The target is a PaaD-like protein (DUF59) involved in Fe-S cluster assembly: MRGDGTIVTKEEVIEVLKTCYDPEIPINIIDLGLVYGVEVERDRVQIKMTLTMPGCPMGELIIENVKRKVEAIEGVKEAKIELVWDPPWTPERISEEAMKRITK

The starting binder is a 123-residue nanobody: EVQLLESGGGEVQPGGSLRLSCAASGFTSSRYLDSWYRQAPGKQREWVSTIFSSGGISYAESVKGRFTISRDNAKNTLYLQMSSLRAEDTAVYYCATLAPDDEGGPTRIRLYWGQGTLVTVKP

Co-folded model of the target and the binder:
Amino acid sequence: MRGDGTIVTKEEVIEVLKTCYDPEIPINIIDLGLVYGVEVERDRVQIKMTLTMPGCPMGELIIENVKRKVEAIEGVKEAKIELVWDPPWTPERISEEAMKRITK
Amino acid sequence: EVQLLESGGGEVQPGGSLRLSCAASGFTSSRYLDSWYRQAPGKQREWVSTIFSSGGISYAESVKGRFTISRDNAKNTLYLQMSSLRAEDTAVYYCATLAPDDEGGPTRIRLYWGQGTLVTVKP
């Protein structure tokens, strides 16, 4: 619970996730299409996401960075990251809106 | 101007092999990844395989063990070696490249597409 009594929102979590980047492709994990779902339950956040390929040696570091940044949001006590591989990530998962902004 | 041009498509018997090529030209920056996709008649385009600039490779489950992606950087050419071909592999095959958009700012990227090459596996 935050100082004004509000609960962290899914939108606030997504904005923080936009500050997390893939080490090989220089766009954030939201625009890259790595985040499959975000659920917020009071002070707990669950994030379902993938990586650009299985066996990425940077994968644990990416996940730990996501967890740290989301847990740094005021009112979040815990973030759990569920790493999934189905469906596999493909380059077409990059959002069309992000592609338009990036390519302007 | 960036262009991707696929070649090597054709007719093949079941169990046969075919090698697709994708010639890339006009890129002024490093590419982040190259991919193959395919689209069968009446179906949505599906991802086949990706090779990353780091050398990492991934495959769709339906082609794992039968298809091999590779890249010749000196020739700017992406390959797909297809073997043990089946009727369900019949499709137009497309290459795609994720790279900086030279007309954008330093954080801009774009997914570039070829025009496709047809692979037909006879029934």

Numbering runs sequentially along each chain, not by an antibody scheme. The site spans the target's loops at E24–I27 and T52–M53 and a partly helical stretch from W89 onward. All three binder CDRs touch it, as do several framework residues. Every structure and binding effect here is computed from modelled interfaces, not measured. Each mutant is compared with the parent, the best design so far.

## Mutant 1

Q: Should I expect T50F to boost binding?

A: No, expect a decline. In CDR2, T50 only grazes target P91. F50 reaches target W89, but binder F52 loses W89 and meets target E24 instead, suggesting that the two rings compete.

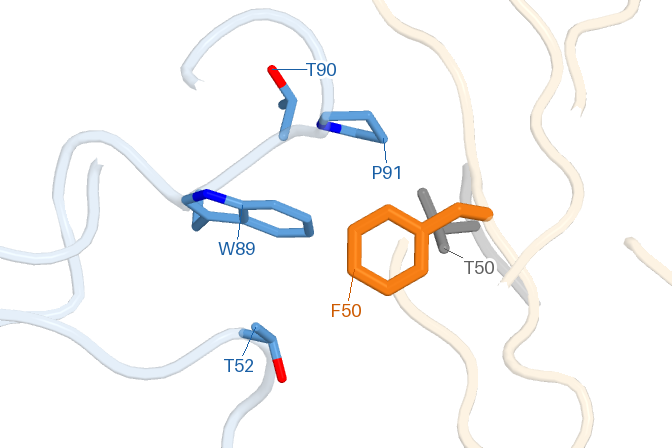
T50F near target T52, W89 and P91, with the old side chain gray, the new one orange and target residues blue. Only one of the repeated predictions is pictured each time, with dashes for its possible hydrogen bonds; the text goes by what most predictions agree on, which may be fewer bonds.

## Mutant 2

Q: Which direction does predicted affinity move with T50L and L111A?

A: Downward. T50 lightly touches target P91, while L111 in CDR3 brushes target P91, E92 and M99. The mutant has no reliable modelled placement, and these faint contacts do not explain the loss.

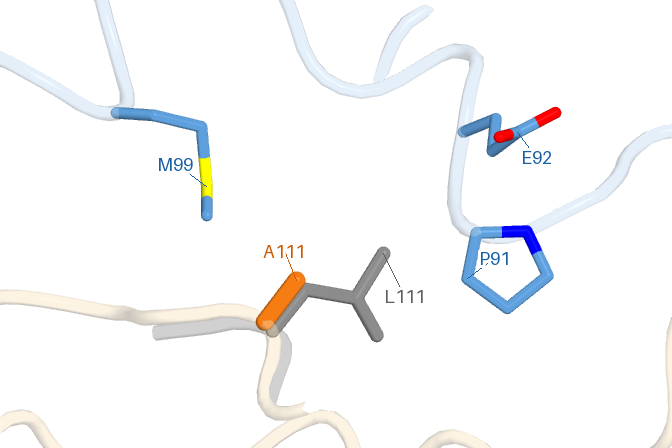
L111A, laid onto the parent's pose, near target P91, E92 and M99.

## Mutant 3

Q: Plainly, do S54K and I109Y help or harm predicted binding?

A: They harm it. S54 in CDR2 hydrogen-bonds to target E24, and I109 in CDR3 rests against target I27 and I102. The longer replacements may fit poorly, but their placement is too uncertain to tell.

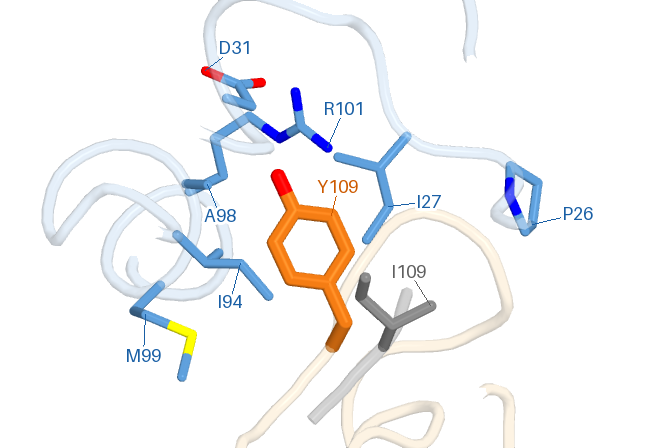
I109Y near target P26, I27 and R101.

## Mutant 4

Q: Are F52I and R108Q likely to strengthen binding?

A: No, expect a steep decline. F52 in CDR2 covers target T52, M53 and W89. R108 in CDR3 lies against target I102 and T103, hydrogen-bonding to the I102 backbone. No dependable pose emerges; losing either the ring's breadth or arginine's reach could be responsible.

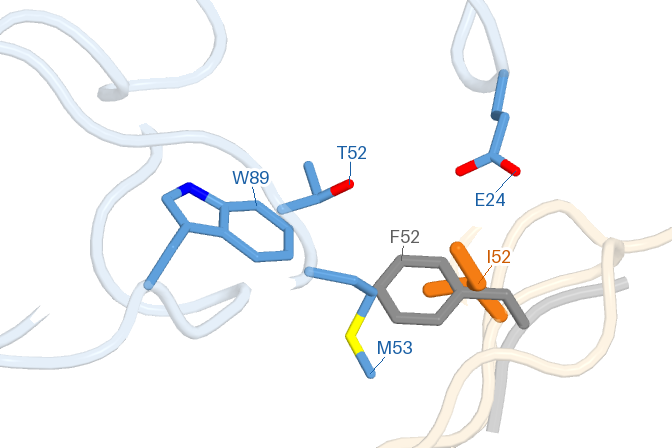
F52I near target T52, M53 and W89.

## Mutant 5

Q: Which way does modelled affinity move with L33F and G56Y?

A: Sharply upward, and this mutant becomes the parent. In CDR1, F33 keeps leucine's contacts with target W89 and P91 and adds I25. In CDR2, G56 hardly reaches target M53, whereas Y56 lies against both M53 and P54. Both rings plausibly bury more nonpolar surface, though their contributions are not separated.

The binder also shifts. Its Y32 gains target E24, and its framework W47 gains target P91 and a backbone hydrogen bond to target E92. Binder Y37 loses its contact with E92, binder R45 its salt bridge to E92, and binder S54 its hydrogen bond to E24.

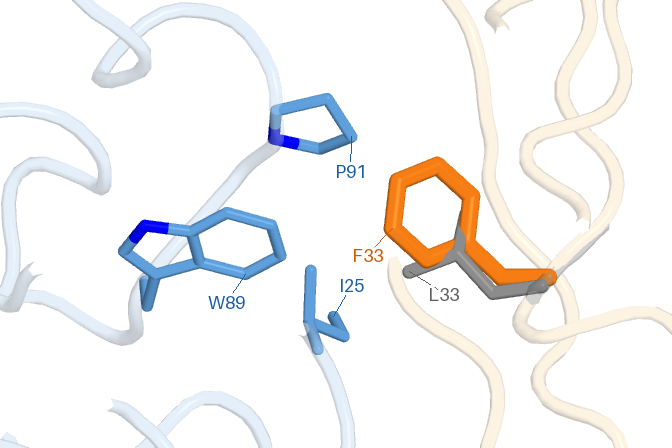
L33F near target I25, W89 and P91.

## Mutant 6

Q: Do L98V and T107F help or harm computed binding?

A: They harm it greatly. In CDR3, L98 touches target I25 and T107 touches target R101. Valine may fall short, or phenylalanine may crowd its neighbours, but there is no trustworthy pose to check.

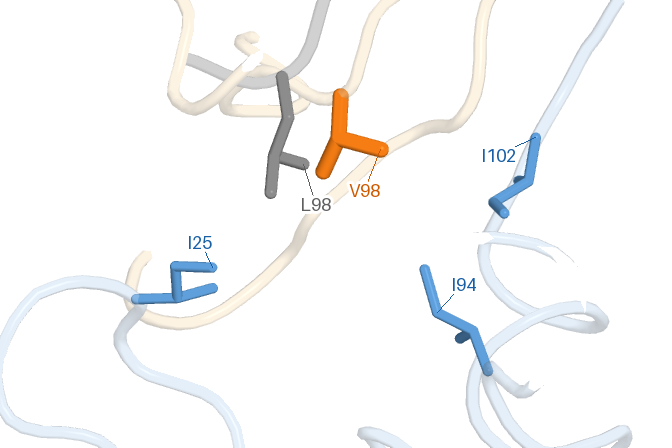
L98V near target I25, I94 and I102.

## Mutant 7

Q: Should I expect a boost from T50H and Y56F?

A: No, expect a large drop. T50 skims target P91, while H50 presses on target W89, as F50 did. F56 retains tyrosine's contacts with target M53 and P54. A ring at binder position 50 or the missing hydroxyl may be costly; the contacts do not settle which.

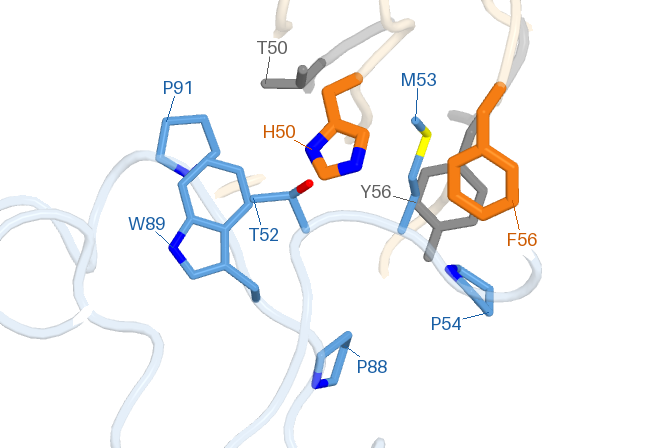
T50H and Y56F near target M53, P54, W89 and P91.

## Mutant 8

Q: Where does predicted affinity go with Y32W and Y56T?

A: Far downward. Y32 in CDR1 lies along target E24, I25 and P26, and Y56 covers target M53 and P54. One ring grows and the other disappears, and without a credible pose this mutant cannot apportion blame.

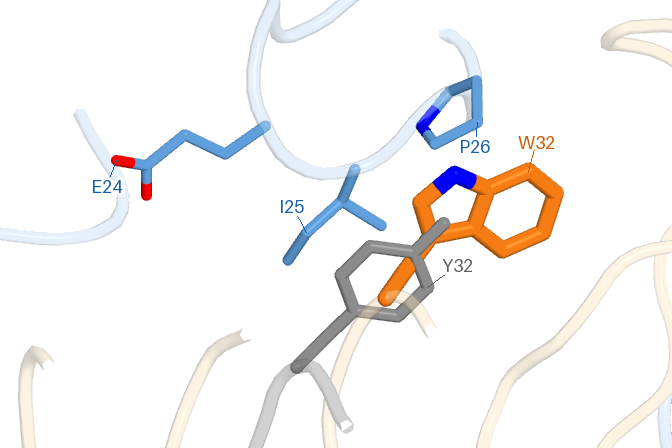
Y32W near target E24, I25 and P26.

## Mutant 9

Q: Does Y56S help or harm modelled binding?

A: It harms it severely. The binder can no longer be placed with confidence. Serine keeps a hydroxyl but lacks the ring that spans target M53 and P54, so tyrosine's reach and surface probably matter.

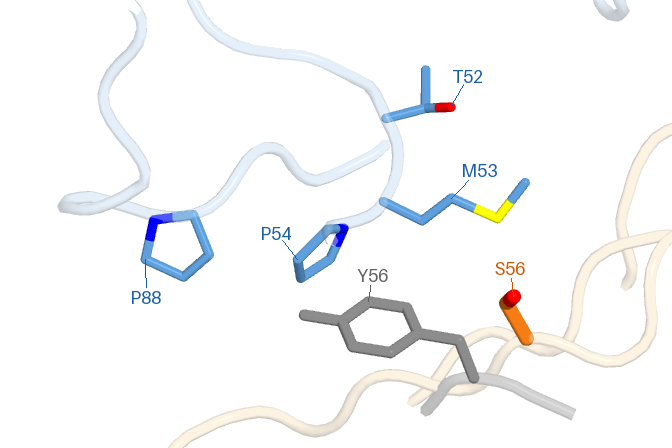
Y56S near target T52, M53, P54 and P88.

## Mutant 10

Q: Should I expect L111F to boost binding?

A: Yes, a boost is likely, and the mutation is carried forward. L111 now sits against target M99 and I102, with a backbone-to-backbone hydrogen bond to I102. F111 keeps all of this. Its larger ring may fill the same hydrophobic patch more completely.

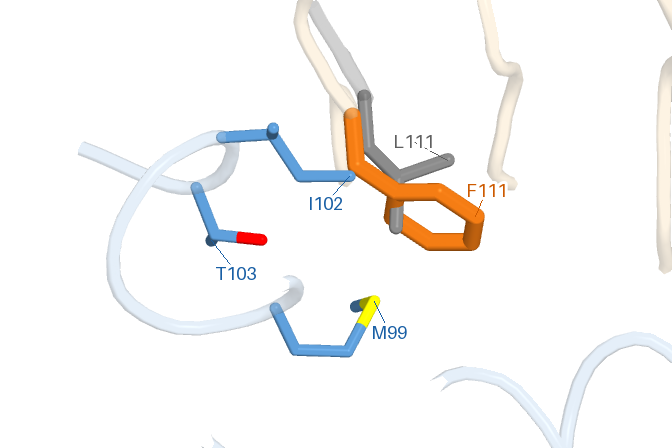
L111F near target M99, I102 and T103.

## Mutant 11

Q: Which direction does computed affinity take with F52E and S54T?

A: Steeply downward. Binder E52 keeps target T52 but loses M53 and W89, while binder T54 touches M53 as serine did. Binder L98 and T107 also lose target I25 and R101, respectively. A carboxylate probably suits the nonpolar patch poorly, although F52E is not tested alone.

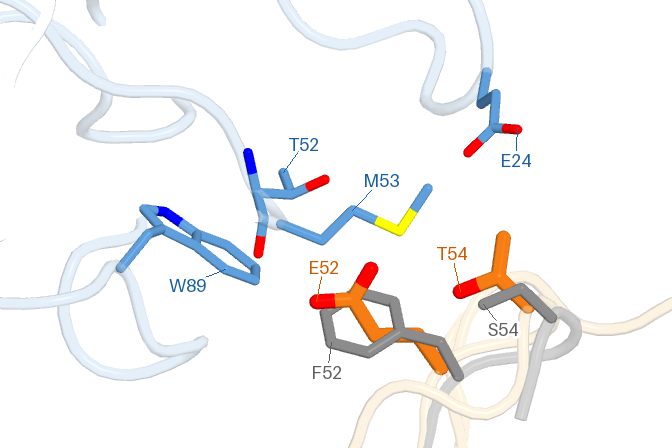
F52E and S54T near target T52, M53 and W89.

## Mutant 12

Q: Plainly, are R31V and R110G predicted to help or harm?

A: They help, and both join the parent. Binder position 31 in CDR1 makes no lasting contact either way. In CDR3, R110 leans on target K104, while G110 merely grazes K104 and I102. Binder D101 now forms a salt bridge with that lysine. Removing a like charge may make room for the pairing, but R31V could also contribute.

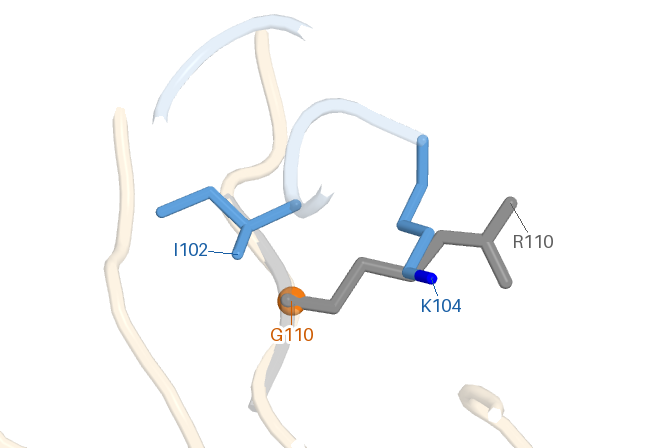
R110G near target I102 and K104.

## Mutant 13

Q: Are Y56S and Y112N likely to improve binding?

A: No, expect a large decline. S56 keeps target M53 but loses P54, echoing the earlier cost of removing this ring. In CDR3, N112 still touches target K104, as tyrosine did, and its share of the loss is unknown.

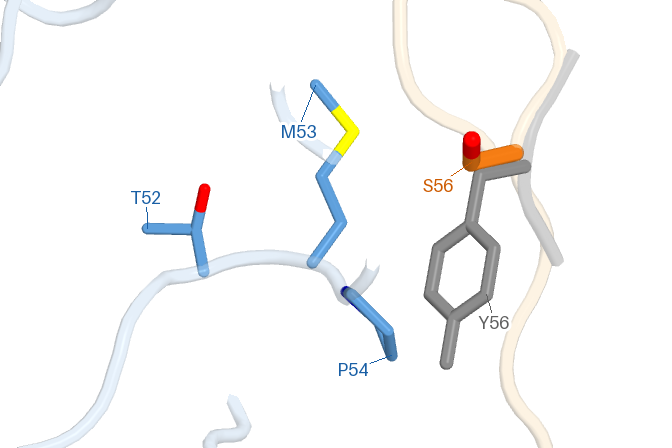
Y56S near target T52, M53 and P54.

## Mutant 14

Q: Which way does predicted affinity move with I109W and G110W?

A: Far downward. I109 rests on target P26 and I27; W109 hydrogen-bonds to the P26 backbone and contacts target I27 and I102. W110 presses on target I102 and K104, which glycine only grazed. However, binder D101 loses its salt bridge and binder Y32 loses target E24, so the added bulk seems to displace more useful interactions.

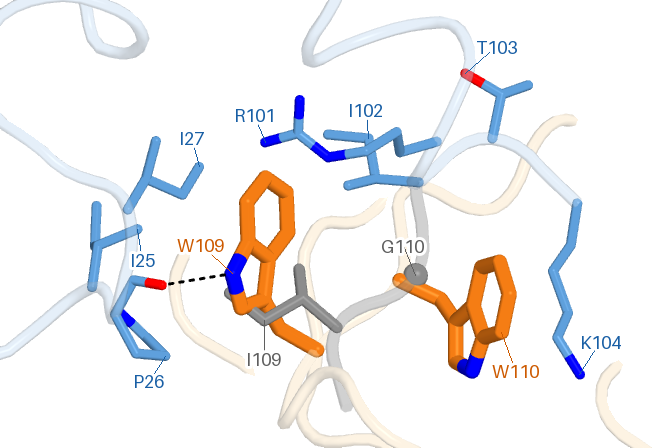
I109W and G110W near target P26, I27, I102 and K104.

## Mutant 15

Q: Do T50D and G104V help or harm modelled binding?

A: They harm it greatly. D50 contacts target P91 more fully than threonine did, perhaps burying an unpaired charge. In CDR3, binder G104 brushes target K104, whereas valine makes no consistent contact. Binder Y32 also loses target E24.

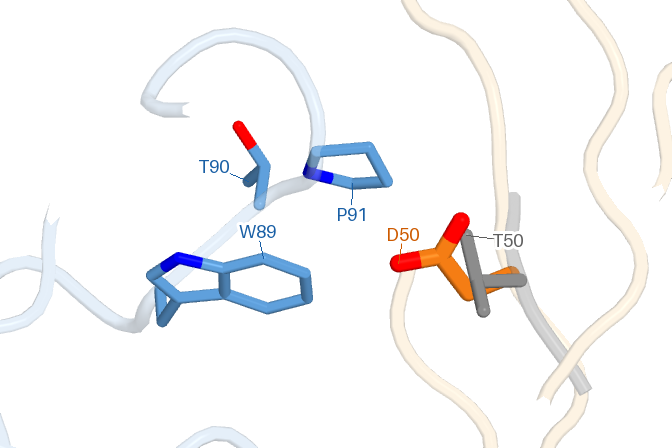
T50D near target W89, T90 and P91.

## Mutant 16

Q: Should I expect Y32W alone to boost binding?

A: No, expect little change, so the parent stays. Like tyrosine, W32 lies on target I25 and P26, and it trades packing against target E24 for a hydrogen bond to that residue's backbone. This points to Y56T as the liability in mutant 8, although the parent has since changed.

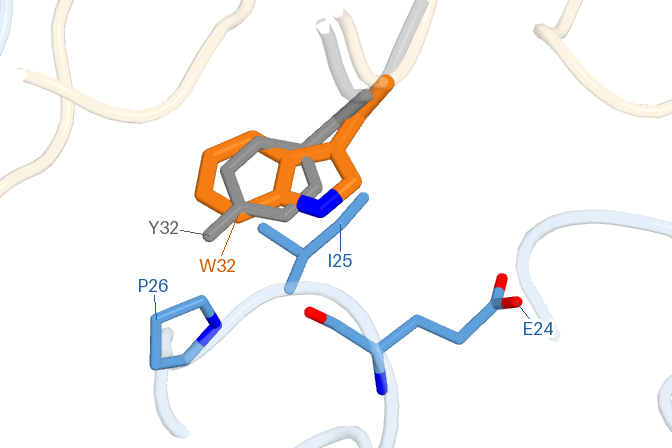
Y32W beside target E24, I25 and P26.

## Mutant 17

Q: Where does computed affinity go with F33K and Y56L?

A: Sharply downward. F33 bridges target I25, W89 and P91, and Y56 covers target M53 and P54. No convincing pose results. Lysine brings charge to a nonpolar patch and leucine lacks a flat ring, so either could hurt.

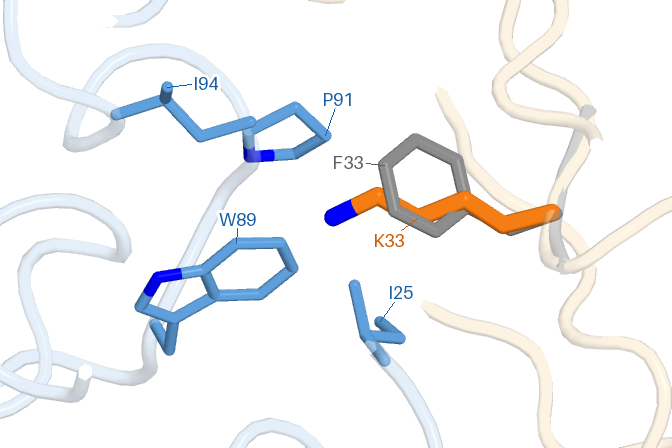
F33K, laid onto the parent's pose, near target I25, W89 and P91.

## What the predictions favor

The best design carries R31V, L33F, G56Y, R110G and L111F: EVQLLESGGGEVQPGGSLRLSCAASGFTSSVYFDSWYRQAPGKQREWVSTIFSSGYISYAESVKGRFTISRDNAKNTLYLQMSSLRAEDTAVYYCATLAPDDEGGPTRIGFYWGQGTLVTVKP

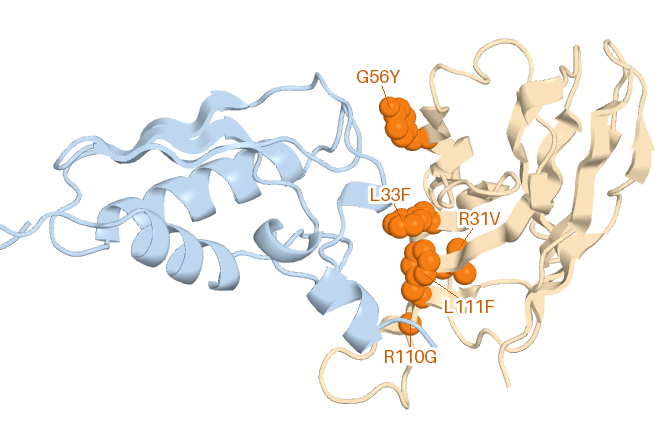
The final complex, with the target pale blue, the binder pale orange and side chains changed from the start as orange spheres.

This design is predicted to bind far better than the start, through a confidently modelled interface. The predictions favor aromatic binder residues on nonpolar patches: F33 on target I25, W89 and P91; F52 on target T52, M53 and W89; Y56 on target M53 and P54; and F111 on target M99 and I102. Binder position 32 accepts tyrosine or tryptophan.

Around these, the favored binder keeps W47 against target T90–E92, aliphatic L98 and I109 along target I25–I27, and acidic D101 paired with target K104, with glycine at binder position 110 apparently leaving room.

The predictions argue against a ring at binder position 50 or shrinking Y56. On the weaker evidence of paired mutations, they also discourage charge at 33, 50 or 52 and bulky rings at 109 and 110.